# Changing an antibody Fv against a DUF218 domain-containing protein

The target is a DUF218 domain-containing protein from Bacteria candidate phyla, possibly one domain of it: MIAILCAHVKKDETGRWVSTGWEDSDFDHGMPGGKMRNIAVSHLAKKDPNEAVFVPGGRGHDIVGDTSDRPDLSDIVKSELVELGVPAGKIITEHRSNTTFEQLQVLSDYLQKNKKHDATIVTSDFHRERVRAMIDYFPQLESLRREAIKLLAAENILVESDRNRWEPLIAAFYANPKMTEIISREKKSIPQIQSGEYKI

The starting antibody Fv: VH: EVQLQQSGPELVKPGASVKISCKASGYTNTNYEINWMKQSPEKSLEWIGEINMGTGKTTDNQKFKAKATLTVDKSSSTAYMQLKSLTSEDSAVYYCARLNLDYWGQGTSVTVSS VL: DIVLTQSPASLAVSLGQRATISCRASESLKLKRYNPVQWYQQKPGQPPKVLIYAAKFLQSGVPARFSGSGSGTDFSLNIHPVEEDDIAMYFCQQSYKLSLTFGGGTKLEIK

Structure prediction before any mutation:
């Protein structure tokens, strides 16, 4: 099974809700780089056409501006995956998770309920250390500690697919000064998770 | 294609204020940031701060927080930097530049003379 | 603030030879596997022009004779072969941490 950890979303110029990308303005909408995760997952789904794609995400908690019309995060990401060529019938959505921890928990519950032992979890490279810490430390996520559970960076999948296109874009994305602030907050969360002080 | 066009040279007296403009042209206006730099006569470069052209949100270098005020006129795609309480130490060339400092304006010379 | 120390302050190189400019940071600039360090060329009376971003990536339109390398605290700009058009000041700059900071510059001359 392929699973995506969804990033934040924004309204584009047409008023449509879309995943954050890699432009400057995307750093003003919480977690950037959601489009990279979507494209990376579409590449994995094309390589393994029998694999389901698990897309968690509800309304979320960190909302800027008027968001009364915002669809669930999972519906936004599903729409984008379909546009990228992932068949809608392969996509499993979840509509109640609002945080990274909750996305991991509903994935864990889904895998247990359906007796699945293998999953590839896709997130951004800057996010992997916090996700790893949650998986390793929180008892609720124990089922995600198996060797058959992979945690992959979207950036690595993209570079493998087309290095000439993606490596410069990813390098520029990580050269943005706002990325340093994001990574600093990610790293600060790791001791909080390990001490039990982290807010789920 | 994309150009950042700055206002012309300024000759000002100590204690005065000056407002430098930076107009973006040849670019489909979006949410991007304009950075401001000071280059001293010894050619050292200092980052003053940045402003988001869509939202007007600023991030300032603490050193320049009392000296420089960054604003934007979204309708004209023009960023502004106001320098106040000018002294001879403010005499420099001031640049605006786009994201990752990949496009720079031509520079605005400010000379503070008594 | 992160201090970037460039060396040498001035460099004279024969046409066709290699010029190497160093930039040392006061703390590690390694951001995961990325190094948010840029290199700029500034000719007299002109604004700076970006040559290299993220330590090693060549800006579009910049000749391949420019290259960048380094990680952590130590970064280099290489010019090979050096041409007359390369007479300029060169600056490194970090975007690892706000405030953005620049190196003191290196003047390249042809000998």
């Amino acid at each position: 099974m392929i699973a995506i950890l969804c990033a934040h979303v924004k309204k584009d110029e047409t008023g449509r809700w879309v995943s954050t990308g890699w432009e400057d303005s995307d750093f003003d909408h919480g977690m950037p780089g959601g489009k990279m995760r979507n494209i990376a997952v579409s590449h994995l789904a094309k390589k393994d056409p029998n694999e389901a794609v698990f897309v968690p995400g509800g309304r979320g908690h960190d909302i800027v501006g008027d968001t009364s019309d915002r669809p669930d995060l999972s519906d936004i990401v599903k729409s984008e995956l379909v546009e990228l060529g992932v068949p809608a019938g392969k996509i499993i959505t979840e509509h109640r998770s609002n945080t990274t921890f909750e996305q991991l928990q509903v994935l864990s519950d889904y895998l247990q309920k359906n007796k699945k032992h293998d999953a590839t979890i896709v997130t951004s490279d800057f996010h992997r250390e916090r996700v790893r810490a949650m998986i390793d430390y929180f008892p609720q996520l124990e089922s995600l500690r198996r060797e058959a559970i992979k945690l992959l960076a979207a950036e690595n999948i993209l570079v493998e697919s087309d290095r000439n296109r993606w490596e410069p874009l990813i390098a520029a994305f990580y050269a943005n000064p706002k990325m340093t602030e994001i990574i600093s907050r990610e790293k600060k969360s790791i001791p909080q998770i390990q001490s039990g002080e982290y807010k789920i | 294609e994309v150009q950042l066009q700055q206002s012309g040279p300024e000759l000002v007296k100590p204690g005065a204020s000056v407002k430098i403009s930076c107009k973006a042209s040849g670019y489909t206006n979006t949410n991007y940031e304009i950075n401001w730099m000071k280059q001293s006569p010894e050619k050292s470069l200092e980052w003053i701060g940045e402003i988001n052209m869509g939202t007007g949100k600023t991030t300032d270098n603490q050193k320049f927080k009392a000296k420089a005020t960054l604003t934007v006129d979204k309708s004209s795609s023009t960023a502004y930097m106001q320098l106040k309480s000018l002294t001879s130490e403010d005499s420099a060339v001031y640049y605006c530049a786009r994201l990752n400092l990949d496009y720079w304006g031509q520079g605005t010379s400010v000379t503070v003379s008594s | 603030d992160i201090v970037l120390t460039q060396s040498p302050a001035s460099l004279a190189v024969s046409l066709g030879q290699r010029a190497t400019i160093s930039c040392r940071a006061s703390e590690s600039l390694k951001l995961k596997r990325y190094n948010p360090v840029q290199w700029y060329q500034q000719k007299p009376g002109q604004p700076p022009k970006v040559l290299i971003y993220a330590a090693k990536f060549l800006q579009s339109g910049v000749p391949a004779r420019f290259s960048g390398s380094g990680s952590g605290t130590d970064f280099s700009l290489n010019i090979h072969p050096v041409e007359e058009d390369d007479i300029a000041m060169y600056f490194c700059q970090q975007s690892y941490k706000l405030s953005l900071t620049f190196g003191g510059g290196t003047k390249l001359e042809i000998k």

The site is mostly helical. The light chain covers the target stretch from Glu167 to Ile183 and reaches Asp125 and Asn156, while the heavy chain faces target Lys178 and an acidic patch around Asp24 and Asp28. Antibody residues are labelled heavy or light, with sequential numbering along each chain.

All structures and effects here come from computation, not experiment. Each variant is built on, and compared with, the best design so far, called the parent sequence.

## Heavy E33Y and light Y34N

Heavy Glu33 forms a salt bridge with target Lys178, close to the like charge of Asp28. Light Tyr34 rests against target Ile170 and Tyr174. Compared with the parent sequence, the predicted binding outcome for E33Y with Y34N is a large loss, and both are dropped.

The variant cannot be placed reliably on the target. Removing a charge pair and an aromatic contact together may leave too little to anchor it.

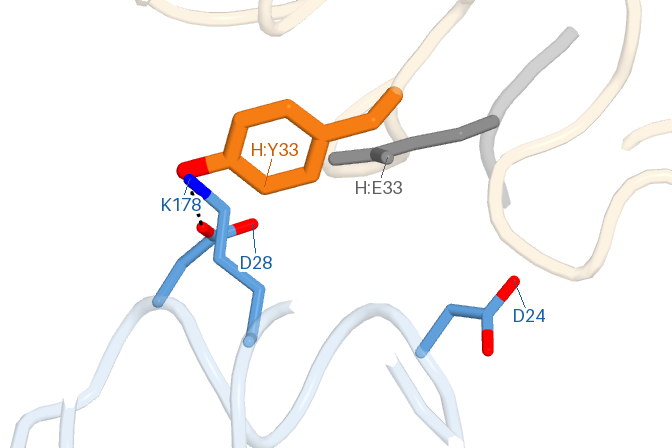
Heavy E33Y near target Asp24, Asp28 and Lys178, with the old side chain gray, the new one orange and target residues blue. Dashes in these pictures mark polar contacts in a single prediction; only those that persist from model to model count as bonds in the text.

## Heavy L99Q and light S95Q

Heavy Leu99 touches target Asp24, while light Ser95 hydrogen-bonds to the backbone of target Ala175 and touches Pro177. The computed outcome of L99Q with S95Q is no real change in binding, so the parent sequence stays.

Both glutamines preserve those contacts, and heavy Gln99 also reaches target Lys178 and hydrogen-bonds to Asn176. The cost of stripping water from polar groups may cancel the benefit.

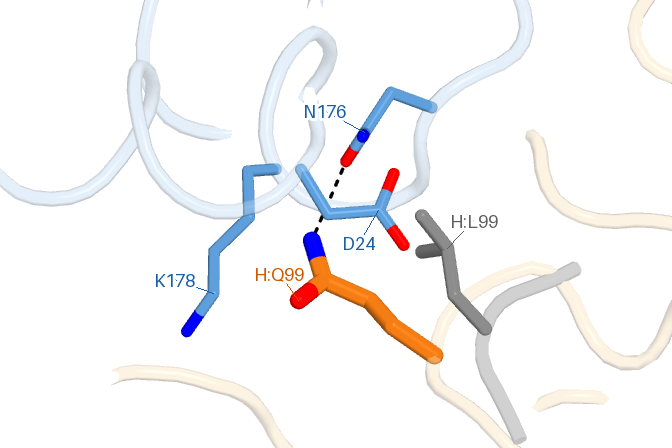
Heavy L99Q near target Asp24, Asn176 and Lys178, with the old binder laid onto the new pose.

## Light P36Q and A54Y

Light Pro36 and Ala54 sit against target Ala175 and Ala171, respectively. If P36Q and A54Y were made, binding would be expected to suffer severely. Neither is kept.

No dependable pose emerges. The surfaces probably meet too closely for much larger side chains, and losing proline may also loosen CDR-L1.

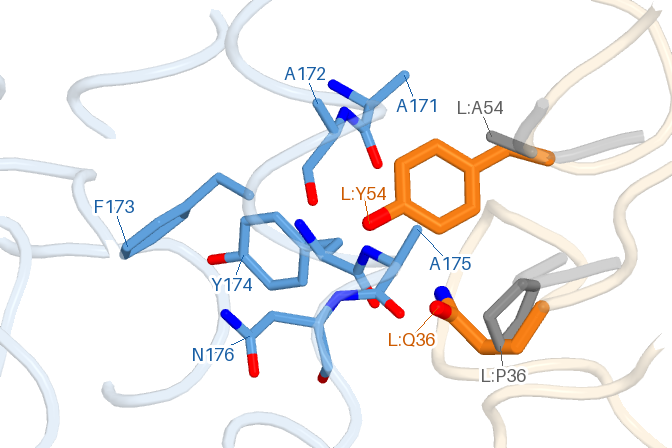
Light A54Y and P36Q beside target Ala171 through Asn176, with the variant laid onto the earlier pose.

## Heavy I34M and light L98Y

Heavy Ile34 has no stable target contact, and light Leu98, in CDR-L3, touches target Pro177. In this model, I34M with L98Y appears to leave the antibody far better at binding. This becomes the parent sequence.

Light Tyr98 spans target Pro177 and Lys178, while heavy Met34 still lacks a stable contact. Nearby, light Lys32 gains target Phe126 but loses its salt bridge to Glu129. A broad ring plausibly covers proline and the lysine stem better than leucine does, though methionine could contribute indirectly.

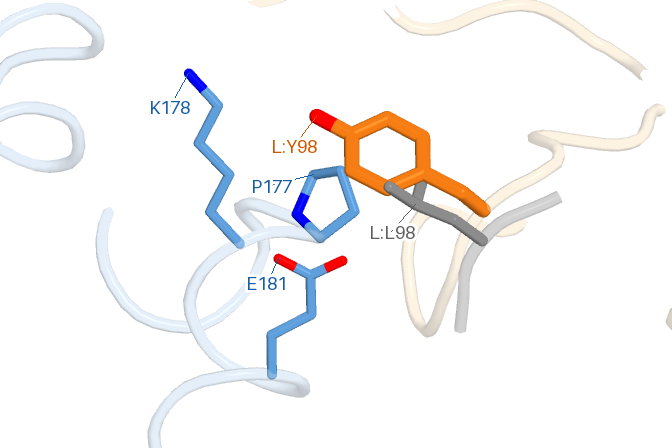
Light L98Y with target Pro177, Lys178 and Glu181.

## Heavy E33D and L99G

Heavy Glu33 now touches target Asp24 as well as pairing with Lys178, while heavy Leu99 has lost its contact. The variant carrying E33D and L99G is classed as affinity-enhancing in the prediction, and both changes carry forward.

Heavy Asp33 keeps the salt bridge and hydrogen-bonds through its backbone to target Asp24, despite nearby like charges. Heavy Asn31 gains hydrogen bonds to target Glu23 and the Asp24 backbone, although heavy Asn100 loses its bond to Asp24. Shorter side chains may let CDR-H1 settle closer.

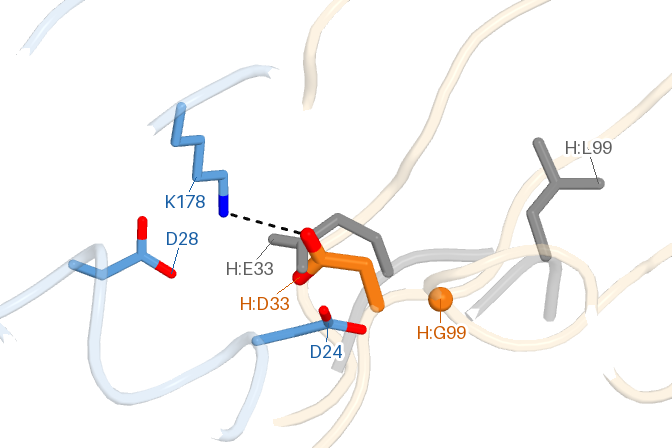
Heavy E33D and L99G with target Asp24, Asp28 and Lys178.

## Light R33Y and L100D

Light Arg33 hydrogen-bonds to target Asn156, and light Leu100 lies against target Pro177. Basically, R33Y with L100D pushes predicted binding sharply downward, and the pair is discarded.

The antibody adopts a different pose. Light Tyr33 keeps the hydrogen bond and touches target Asp125, Glu155, Ile170 and Tyr174, while light Asp100 pairs with target Lys188. These new contacts apparently cannot replace the original fit, including leucine's nonpolar cover on the proline.

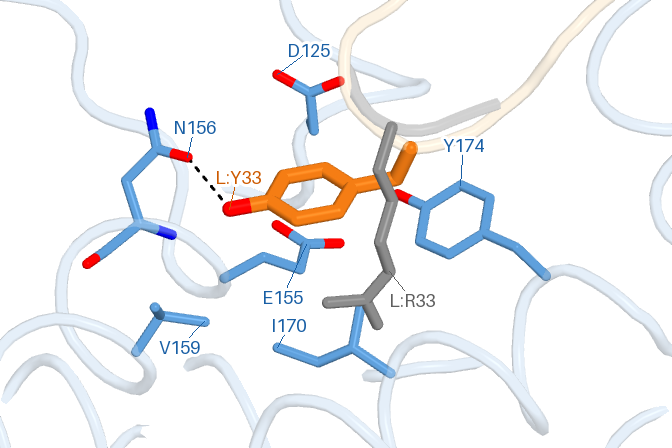
Light R33Y near target Asp125, Glu155, Asn156, Ile170 and Tyr174, with the old binder laid onto the new pose.

## Heavy G99E and light Y53G

Heavy Gly99 only grazes target Asp24. Light Tyr53, a framework residue, covers target Pro168 and Ala172. Against the parent sequence, the modelled binding outcome for G99E with Y53G is a loss, so neither stays.

Heavy Glu99 presses its negative charge against target Asp24, light Gly53 makes no lasting contact, and heavy Glu50 loses a salt bridge to target Lys178. Repulsion and lost packing could both contribute.

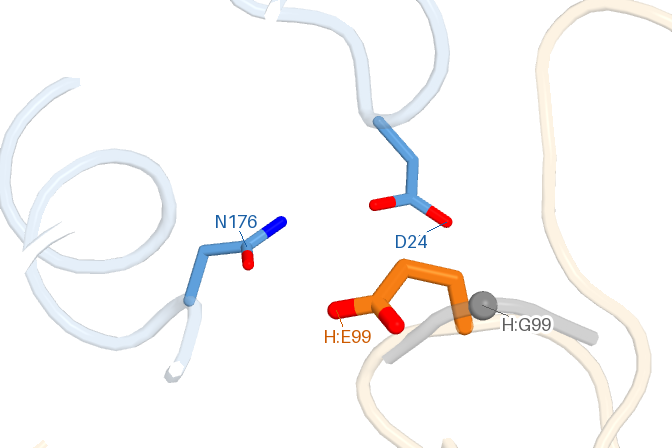
Heavy G99E with target Asp24 and Asn176.

## Light K32M and Y34H

In CDR-L1, light Lys32 touches target Asp125 and Ile183, and light Tyr34 touches target Ile170, Ala171 and Tyr174. The predicted outcome of K32M with Y34H is a gain in binding. Both join the parent sequence.

Light Met32 keeps lysine's contacts and adds target Phe126, while light His34 retains only target Tyr174. An uncharged, flexible chain may suit the phenylalanine and isoleucine better, but the two changes are not tested separately.

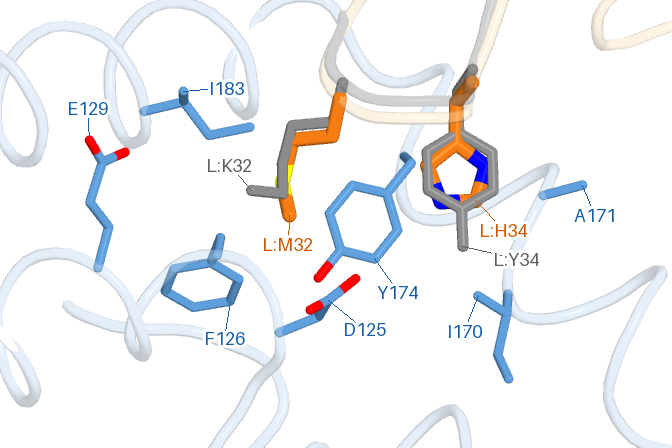
Light K32M and Y34H with target Asp125, Phe126, Ile170, Tyr174 and Ile183.

## Heavy N100Y and light S95L

Heavy Asn100 brushes target Asp24, and light Ser95 hydrogen-bonds to the target backbone at Ala175. If N100Y and S95L were made, predicted binding would be essentially untouched. The parent sequence stands.

Heavy Tyr100 lies against target Asp24 and Asn176, hydrogen-bonding to the latter. Light Leu95 gives up serine's bond for contact with target Pro177, so gains and losses may balance.

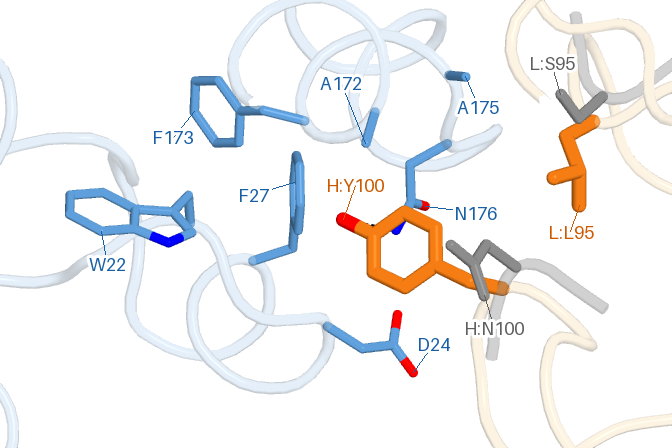
Heavy N100Y and light S95L with target Asp24, Ala175 and Asn176.

## Light F57K and Y98F

Light Phe57, in CDR-L2, covers target Glu167, Pro168 and Ala171. Light Tyr98 now touches target Pro177, Lys178 and Glu181. In this model, F57K with Y98F appears to leave the antibody worse at binding, and both are set aside.

Light Lys57 forms a salt bridge with target Glu167 but leaves Pro168 and Ala171. Light Phe98 no longer reaches target Glu181, and heavy Asp33 loses its salt bridge. The new charge pair probably repays too little of what is lost.

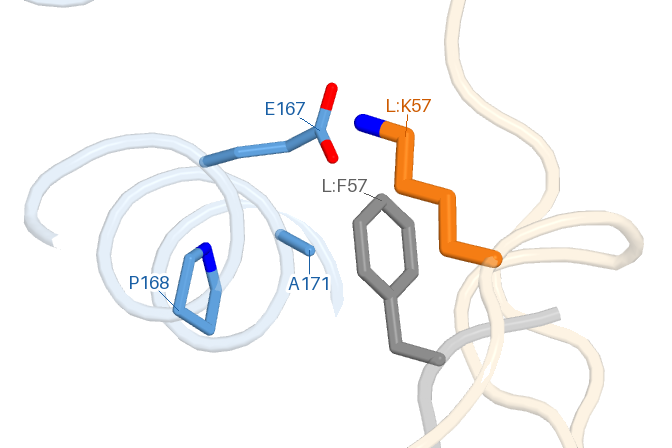
Light F57K with target Glu167, Pro168 and Ala171.

## Light Y53F and A54T

Light Tyr53 rests on target Pro168 and Ala172, and light Ala54 on target Ala171. For Y53F with A54T, the computed classification is affinity-neutral, so neither is adopted.

Both positions keep their contacts, and light Thr54 adds a hydrogen bond to the backbone of target Ala171. This suggests that the tyrosine hydroxyl is dispensable and that modest growth next door fits.

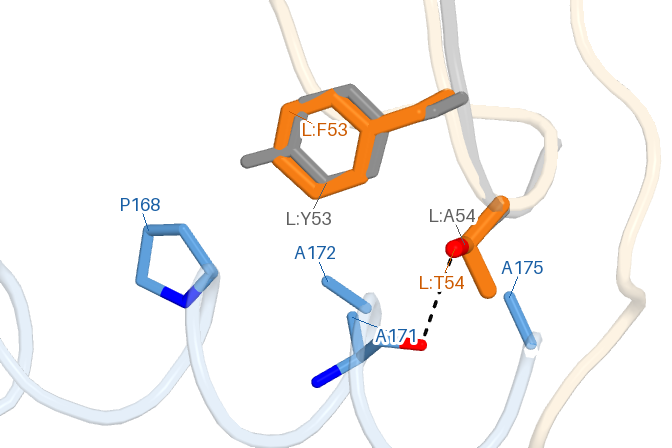
Light Y53F and A54T with target Pro168, Ala171, Ala172 and Ala175.

## Heavy T30Y and light K97N

Heavy Thr30 skims target Ser25, and light Lys97 scarcely meets target Pro177 and Thr180. Basically, T30Y with K97N moves predicted binding nowhere, and the parent sequence remains.

Heavy Tyr30 touches and hydrogen-bonds to target Glu13, while light Asn97 stays marginal. Contacts at the rim may be too exposed to add much.

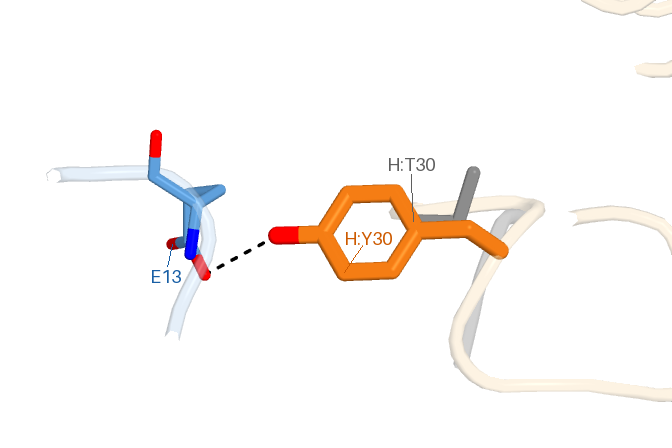
Heavy T30Y with target Glu13.

## Heavy T30L and N31R

Heavy Thr30 lies at the edge, by target Ser25. Heavy Asn31 hydrogen-bonds to target Glu23 and pairs backbone to backbone with Asp24 and Ser25. Relative to the parent sequence, the predicted binding outcome for T30L with N31R is a wash. Neither is retained.

Heavy Leu30 remains peripheral. Heavy Arg31 forms salt bridges with target Glu13 and Glu23 and preserves the backbone bonds, which may matter more than added charge pairs.

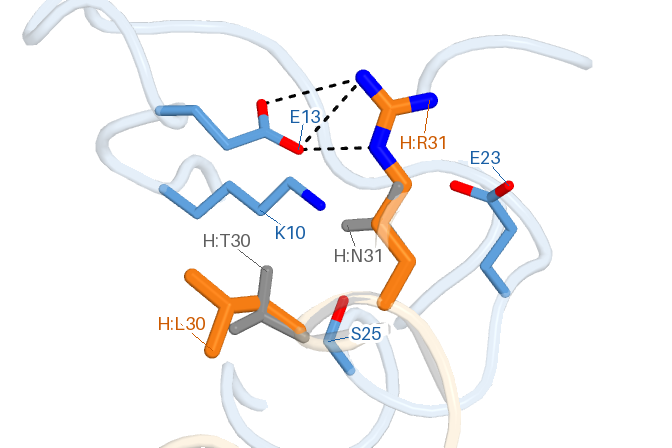
Heavy N31R and T30L with target Lys10, Glu13, Glu23 and Ser25.

## Heavy T30V and light R33L

Heavy Thr30 has only its glancing contact with target Ser25. Light Arg33, though near target Arg128, now forms a salt bridge with Asp125 alongside its bond to Asn156. The modelled outcome of T30V with R33L is a loss of binding, so both are dropped.

The heavy Val30 backbone bonds to target Glu13, but light Leu33 holds no stable contact, and heavy Asn52 loses its bond to target Asp28. Since other replacements of heavy Thr30 appear tolerated, losing arginine's polar contacts is the likelier cause.

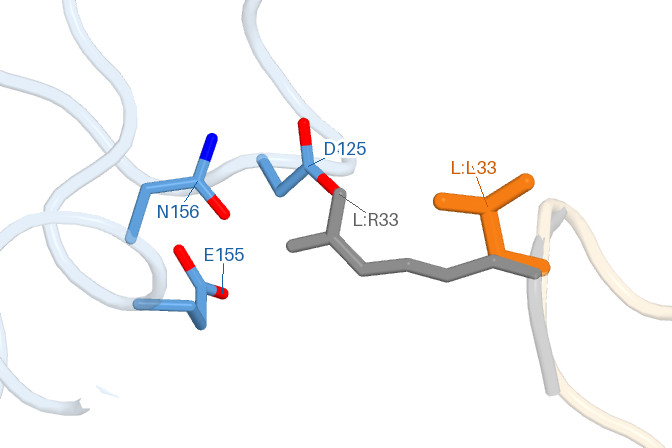
Light R33L with target Asp125, Glu155 and Asn156.

## Heavy N31L and light Y96G

Heavy Asn31 bonds to target Glu23 and the adjoining backbone. Light Tyr96 leans on target Thr180 and hydrogen-bonds to it through its own backbone. If N31L and Y96G were made, binding would be expected to weaken. The parent sequence is kept.

The backbone bonds survive, but heavy Leu31 touches target Glu23 without a hydrogen bond, and light Gly96 has no ring to pack. Heavy Glu50 also loses its salt bridge to target Lys178. Any of these losses could contribute.

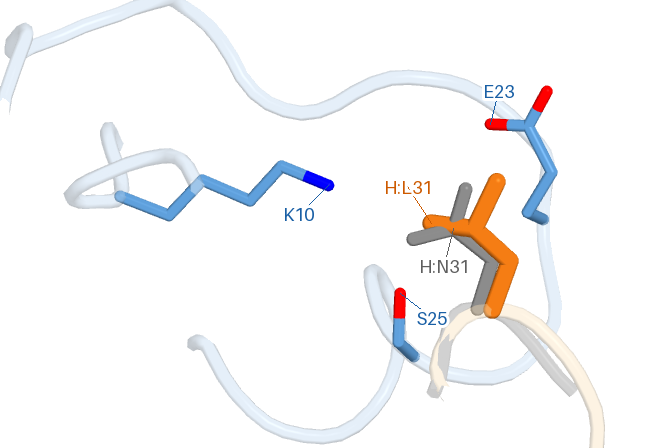
Heavy N31L with target Lys10, Glu23 and Ser25.

## The resulting design

The best design carries heavy E33D, I34M and L99G with light K32M, Y34H and L98Y. Its interface is modelled with confidence, and it is predicted to bind far better than the start.

Its sequence: VH: EVQLQQSGPELVKPGASVKISCKASGYTNTNYDMNWMKQSPEKSLEWIGEINMGTGKTTDNQKFKAKATLTVDKSSSTAYMQLKSLTSEDSAVYYCARGNLDYWGQGTSVTVSS VL: DIVLTQSPASLAVSLGQRATISCRASESLKLMRHNPVQWYQQKPGQPPKVLIYAAKFLQSGVPARFSGSGSGTDFSLNIHPVEEDDIAMYFCQQSYKYSLTFGGGTKLEIK

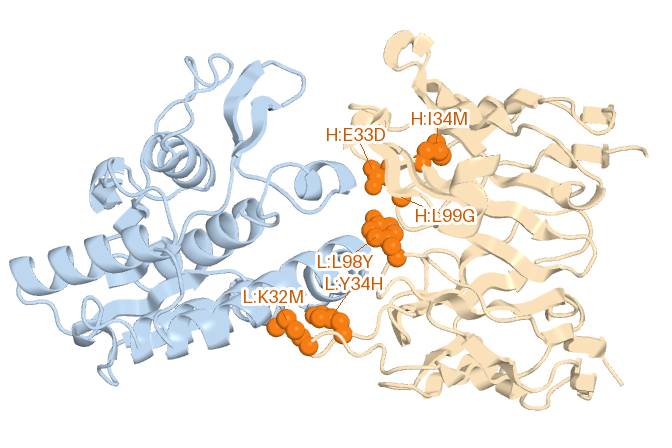
The whole final complex, with the target pale blue, the binder pale orange and side chains that differ from the start as orange spheres.

## What this target wants

The predictions favor nonpolar and aromatic cover along target Pro168 to Ile183. That means rings at light 53 and 57 over target Pro168, and light Tyr98 and Leu100 around target Pro177. Light Tyr96 meets target Thr180, a ring at light 34 meets Tyr174, and light Met32 meets Phe126 and Ile183. Light 36 and 54 face target alanines and appear best kept compact.

Polar anchors flank this surface. The favored design pairs heavy Asp33 and Glu50 with target Lys178, and light Arg33 with target Asp125 and Asn156. Heavy 31 bonds to the target backbone at Asp24 and Ser25 and offers Glu23 a hydrogen-bond donor, while glycine at heavy 99 may leave room for a close approach.

The predictions argue against much added bulk at light 36 and 54, acids at heavy 99 or light 100, and trading away contacting rings or charged anchors. Extra polar contacts at the rim bring little. Because the changes come in pairs, each single-position preference remains an inference.